# Fitting a helical minibinder to an archaeal regulator

How does a small protein hold on to a surface where bulky aromatic rings sit among short aliphatic side chains and acidic groups? It has to cover uneven nonpolar ground while leaving charges access to water or a partner. That is the problem at this site on a putative transcriptional regulator with a helix-turn-helix domain, from Halapricum desulfuricans.

Target sequence: MAESTVSQRGWELVAEHDGMALVLGAIVELDPAESYTRAELADAAGMSLKDLYLSETITALTDIGLLDRDESDGEVTYAIDDDSPVYERAVGFEQALTE

Starting binder, 83 residues: SEELIEKLLRKVKKNPDLAAAIAILAAPPHAPEELREAMEEFRRAYKKVRRAGGGEDEELMEELIRAVRRFVRANEEYEEALN

The two are predicted to dock like this:
Amino acid sequence: MAESTVSQRGWELVAEHDGMALVLGAIVELDPAESYTRAELADAAGMSLKDLYLSETITALTDIGLLDRDESDGEVTYAIDDDSPVYERAVGFEQALTE
Amino acid sequence: SEELIEKLLRKVKKNPDLAAAIAILAAPPHAPEELREAMEEFRRAYKKVRRAGGGEDEELMEELIRAVRRFVRANEEYEEALN
């Protein structure tokens, strides 16, 4: 029996990963030309680093393509993929709210 | 699952900004008209809650919860039909 049931529906990501709204909100406001450490993402989201790590939110966002993980300099950083459909929807949703 | 949906709705009641995350993460690029209509109702309900300063207006929050539930159910049914 396969117990690794992977649901990739977006609303399930919100239900399963605490802090998803905070991190998405931060990513929309961050400069996509920069790369960020986990600590910088946690700070931008208003979360403790421990809570961000335990939520596995960064891993989930990397799996769906919003974030790209980079280990080139011995330090793990994350770049925002501003060509991803998720990023485009996030920016478009925020713009629609400001009308 | 219904259990996960109810967990999600309890979270939205505590923090309506989760509705924005749901909309961003759940919107398929070629949504059928019913799902698009549910998303628009959802977006309007969320905007009202946000403009009222958050979740203190019970009537606006009930409208938002109904919109989120409708959207999540429609999204779940659409996604399952694709499989």

All structures and outcomes here come from computation, and none has been measured in the laboratory. Each variant is built on the best design so far, called the parent, and compared with it.

## The helices facing target V14, W11 and L97

Binder L18, in helix 2, rests against target V14. What happens when L18A trims it to a methyl group?

Result: Computed binding goes up, and this variant becomes the parent. A18 only grazes target V14 and A21. Elsewhere, binder K11 gains a hydrogen bond to the backbone of target V14 and contact with target A15, and binder L25 reaches target L13, although binder A27 loses its backbone hydrogen bond to target R89. The smaller side chain may let its neighbours settle closer.

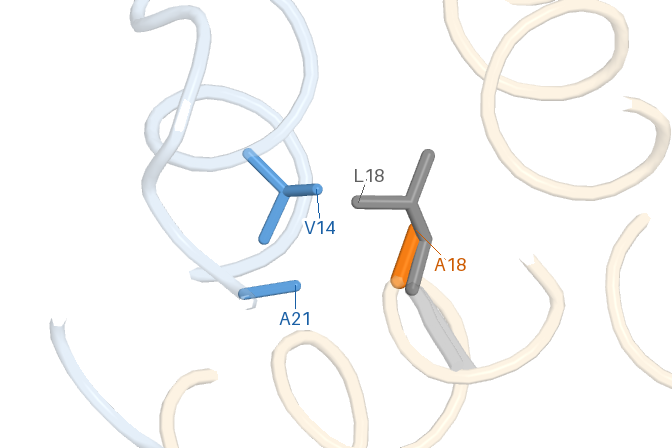
L18A beside target V14 and A21, with the old side chain in gray, the new one in orange and target residues in blue. Each close-up shows one of several predicted models, with close polar atoms joined by dashes; the description keeps to bonds found in a majority of the models.

In helix 3, binder R50 forms a salt bridge with target E94 and lies against target L97. What does R50K, which keeps the charge, do?

Result: The ranking is about the same, and the parent stays. Lysine holds neither contact, which suggests that this salt bridge adds little net benefit, as is common for ion pairs competing with water.

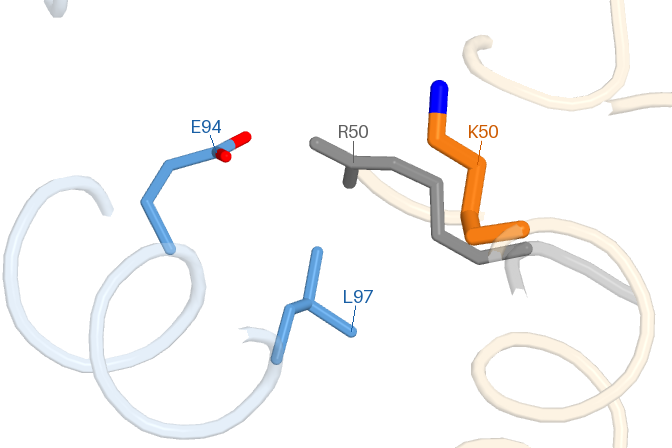
R50K with target E94 and L97.

Binder L4, in helix 1, touches target W11, E12, A15 and E16. How does an aromatic ring fare here, in L4F?

Result: The variant ranks worse and is set aside. F4 keeps only target W11 and A15. Binder K11 gains contact with target V14, but binder I5 leaves target W11 and binder A26 leaves target G10. The rigid ring probably fits less well than leucine and disturbs nearby packing.

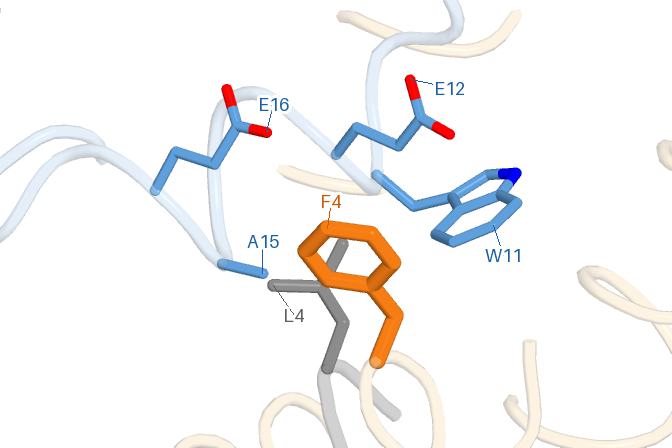
L4F with target W11, E12, A15 and E16.

## Around the target's aromatic rings

Binder R43, in helix 3, lies against target F93. What follows when R43A removes most of the side chain?

Result: Computed binding hardly moves, so the parent is kept. Alanine makes only slight contact with the ring, so the arginine's packing appears dispensable.

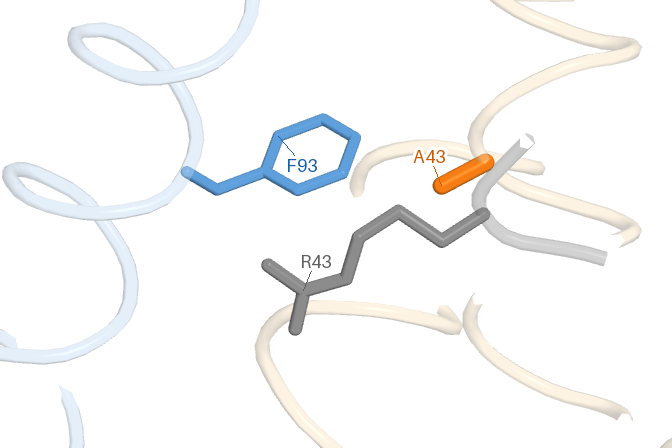
R43A with target F93.

One turn along, binder Y46 contacts target F93 and L97. What does the same truncation do in Y46A?

Result: This is a far poorer predicted binder, and Y46 stays. Alanine has no lasting contact with the target, and binder A26 also loses target G10. The tyrosine ring likely buries nonpolar surface that a methyl group cannot reach. Two residues can touch the same target ring and matter very differently.

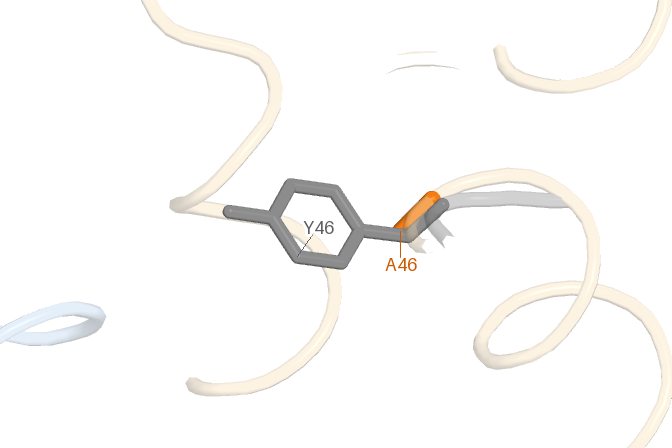
Y46A, with the old binder laid onto the new pose and no target residue near enough to be drawn.

Binder L4 meets target W11, E12, A15 and E16, while binder A23, in helix 2, meets target F93. What if both grow, in L4Y/A23L?

Result: Computed binding goes down, and neither edit is kept. Y4 retains only target W11 and E12, and L23 still meets F93. Binder K7 gains contact with target A15, and binder K47 a hydrogen bond to the backbone of target E99. A poor fit for rings at position 4 would agree with L4F, but A23L may share the blame.

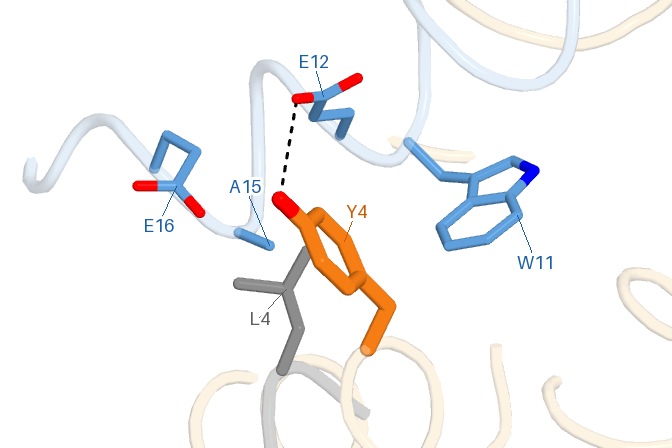
L4Y with target W11, E12, A15 and E16.

Binder A18 lightly brushes target V14 and A21, and binder K47, in helix 3, leans on target L97. Where does A18V/K47V rank?

Result: It ranks about level with the parent, which stays. Both valines keep the contacts of the residues they replace. Binder A21 gains target V14, while binder I22 loses target W11 and binder L25 loses target L13. The edits may each be neutral, or they may cancel.

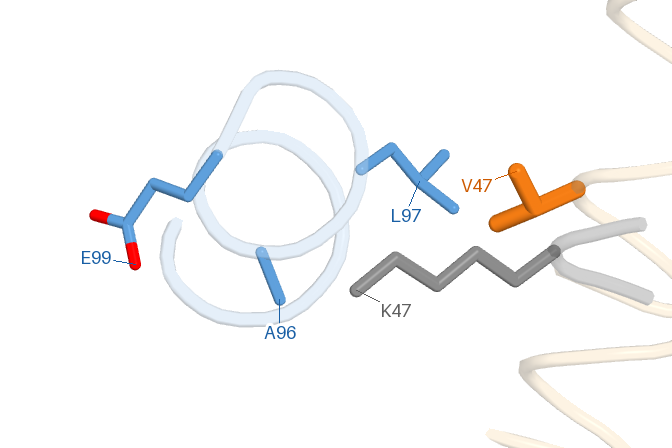
K47V with target A96, L97 and E99.

Binder L8, in helix 1, sits against target W11, V14 and A15, and binder D17, in helix 2, just reaches target A21. What comes of L8K/D17G?

Result: The variant ranks far worse and is dropped. The binder cannot be placed reliably on the target, so no new contacts can be read. Burying a lysine charge among nonpolar groups is a plausible cause, though glycine could also weaken helix 2.

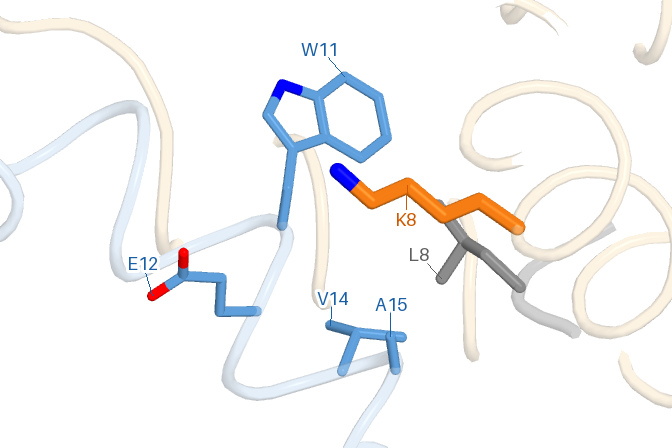
L8K with target W11, E12, V14 and A15.

In helix 3, binder Y46 covers target F93 and L97, and binder R51 hydrogen bonds to the backbone of target E99. How do two tryptophans, Y46W/R51W, compare?

Result: They make a poorer predicted binder, and the parent stands. W46 still touches F93 and L97, but W51 finds no regular partner, and the salt bridge from binder R50 to target E94 disappears. Either the larger ring at 46 or the lost polar contacts could contribute.

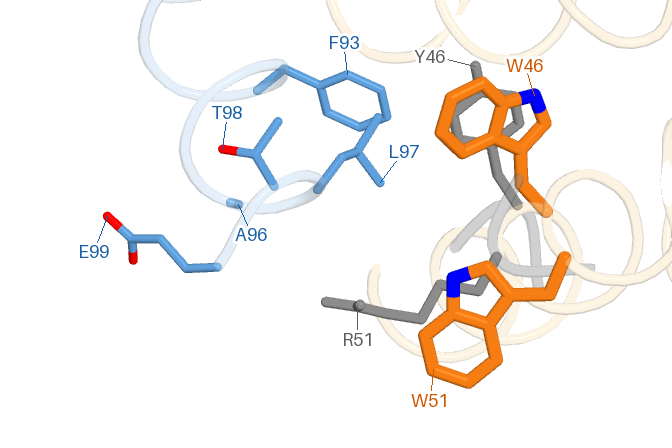
Y46W/R51W with target F93, A96, L97, T98 and E99.

Binder E79, in helix 4, lies against target R9, and binder L8 against target W11, V14 and A15. What is the effect of L8K/E79G?

Result: Computed binding goes down sharply, and the edits are discarded. Again the complex has no dependable modelled arrangement. L8K is never tested alone, but its presence in both such variants points to a need for a nonpolar side chain at position 8.

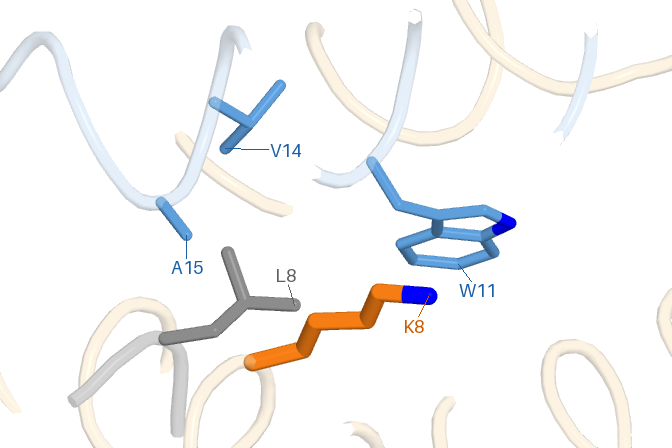
L8K with target W11, V14 and A15.

## Helix 2 and the loop beyond it

Binder A26, at the end of helix 2, sits against target G10, which has no side chain. How does the larger residue in A26L fare?

Result: It ranks worse, so alanine remains. L26 makes a backbone hydrogen bond to target R89 but no longer rests on G10. Glycine allows a close approach to the target backbone, and leucine is probably too bulky to preserve it.

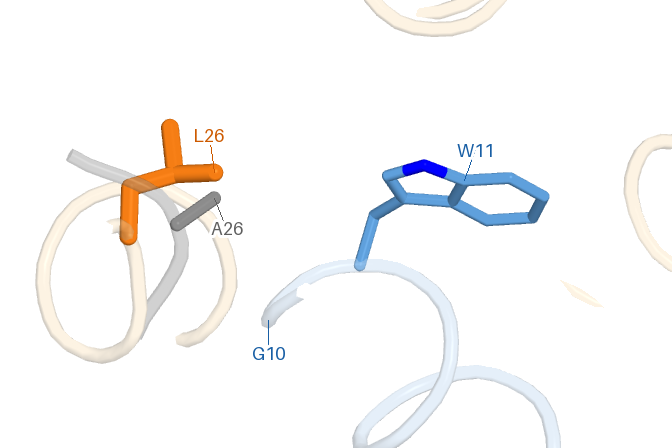
A26L with target G10 and W11.

Binder A18 skims target V14 and A21, and binder A27, in the loop, skims target R89. What does A18V/A27M bring?

Result: The pair gives a better predicted binder and becomes the parent. Both new side chains make the same faint contacts as before. As with A18V/K47V, binder A21 gains target V14, while binder I22 and L25 lose target W11 and L13 respectively. The contacts do not explain the gain, and neither edit is tested alone.

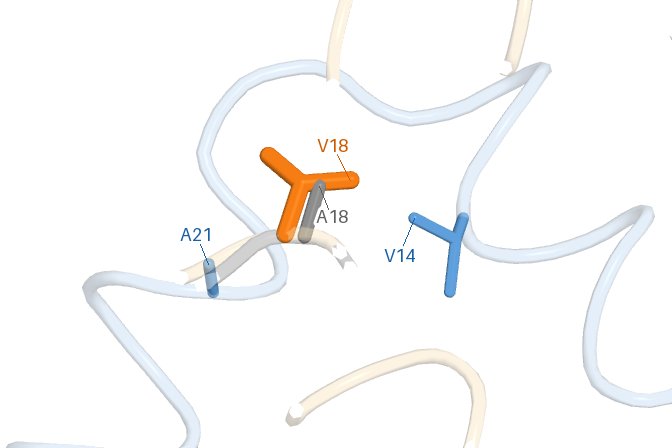
A18V with target V14 and A21.

Binder K7, in helix 1, has only glancing contact with target A15, as binder V18 does with target V14 and A21. How does K7R/V18K turn out?

Result: Computed binding goes down, and the parent is unchanged. R7 has no settled contact, while K18 lies against target V14 and hydrogen bonds to the backbone of target D18. Binder I22 and L25 regain target W11 and L13, and the backbone of binder M27 hydrogen bonds to target R89, but binder K11 loses its packing against target A15. Stripping water from the lysine may cost more than the added contacts repay, although K7R could also matter.

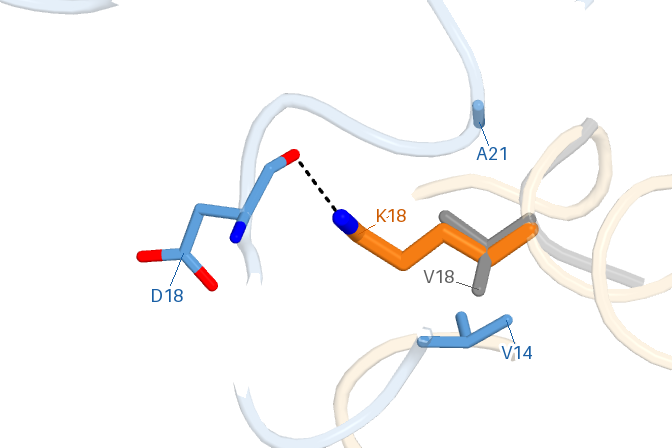
V18K with target V14, D18 and A21.

## Helices 3 and 4

Neither R36 nor F42, both in binder helix 3, keeps up any contact with the target. What does R36E/F42L do?

Result: This variant ranks better, and both edits are carried forward. E36 remains out of contact, and L42 just reaches target F93. So faint a contact explains little. Changed packing or charge balance within the binder is possible, and the two edits cannot be separated.

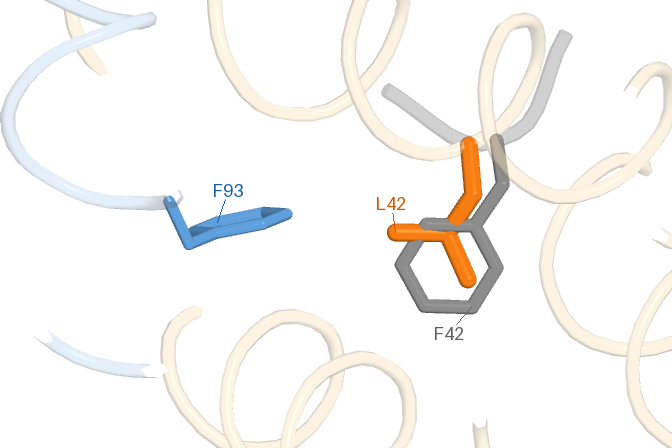
F42L with target F93.

Binder N75, in helix 4, both touches target W11 and hydrogen bonds to it. What happens when N75E introduces a carboxylate?

Result: Computed binding is essentially unchanged, and N75 is retained. Glutamate makes both interactions too, presumably because either side chain can accept a hydrogen bond from the indole NH.

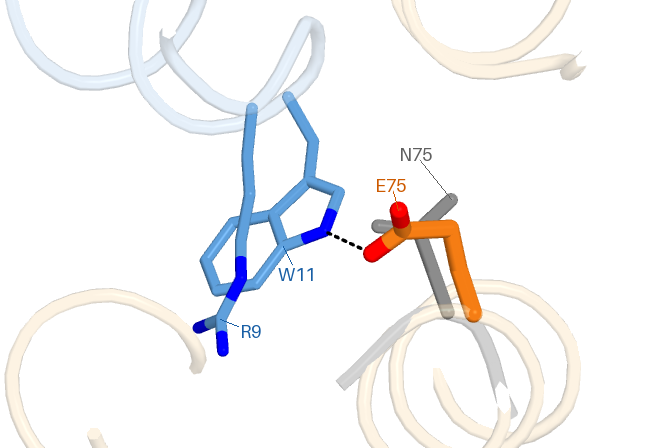
N75E with target R9 and W11.

Binder M39, in helix 3, rests on target F93. How does M39Y, a ring in place of a flexible chain, compare?

Result: Computed binding goes up, and the edit is kept. Y39 also rests on F93, and binder M27 gains a backbone hydrogen bond to target R89. Contact between the rings may give a closer fit and help position the loop.

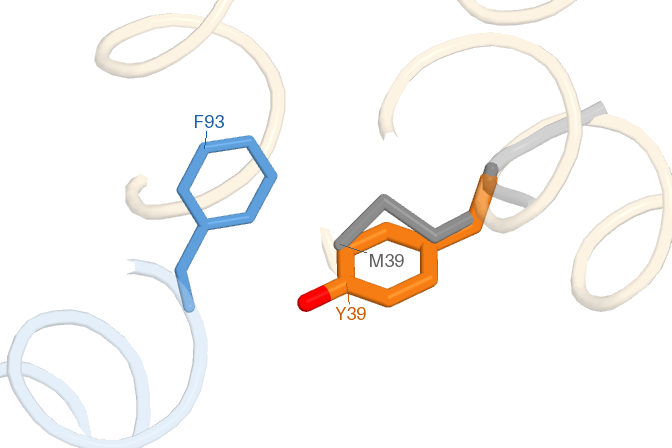
M39Y with target F93.

## The whole interface

The best design overall carries L18V/A27M/R36E/M39Y/F42L relative to the start. It ranks far better than the starting binder, and its interface is predicted with confidence.

Final sequence: SEELIEKLLRKVKKNPDVAAAIAILAMPPHAPEELEEAYEELRRAYKKVRRAGGGEDEELMEELIRAVRRFVRANEEYEEALN

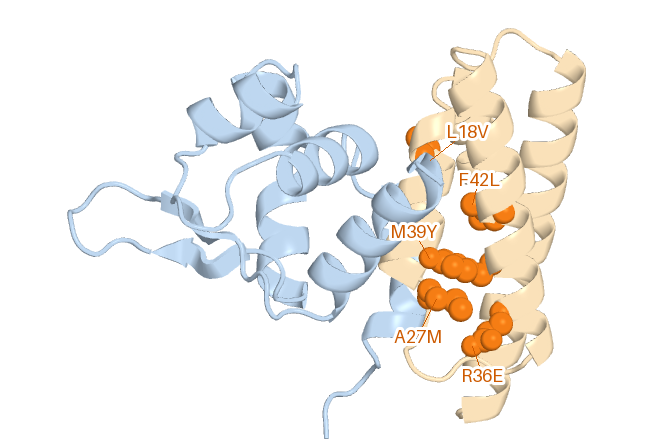
The final complex, with the target in pale blue, the binder in pale orange and the side chains that differ from the start as orange spheres.

What, then, does this target want? The predictions favor nonpolar cover for two patches. At target W11, V14 and A15, they favor leucines at binder positions 4 and 8, with a hydrogen bond acceptor at 75 facing W11. At target F93 and L97, they favor tyrosine at binder 46, supported by a second tyrosine at 39. On helix 2 they favor compact side chains: alanine or valine at binder 18, and alanine at 26 against target G10. Binder M27, E36 and L42 belong to favorable pairs of edits, though their separate contributions are unknown, and positions 43 and 50 tolerate the replacements tried.

The predictions argue most strongly against truncating binder Y46 and against variants with lysine at 8. They also disfavor added bulk at 26 and the variants carrying rings at 4, lysine at 18 or tryptophans at 46 and 51. In these models, a side chain of suitable size and polarity counts for more than simply adding contacts.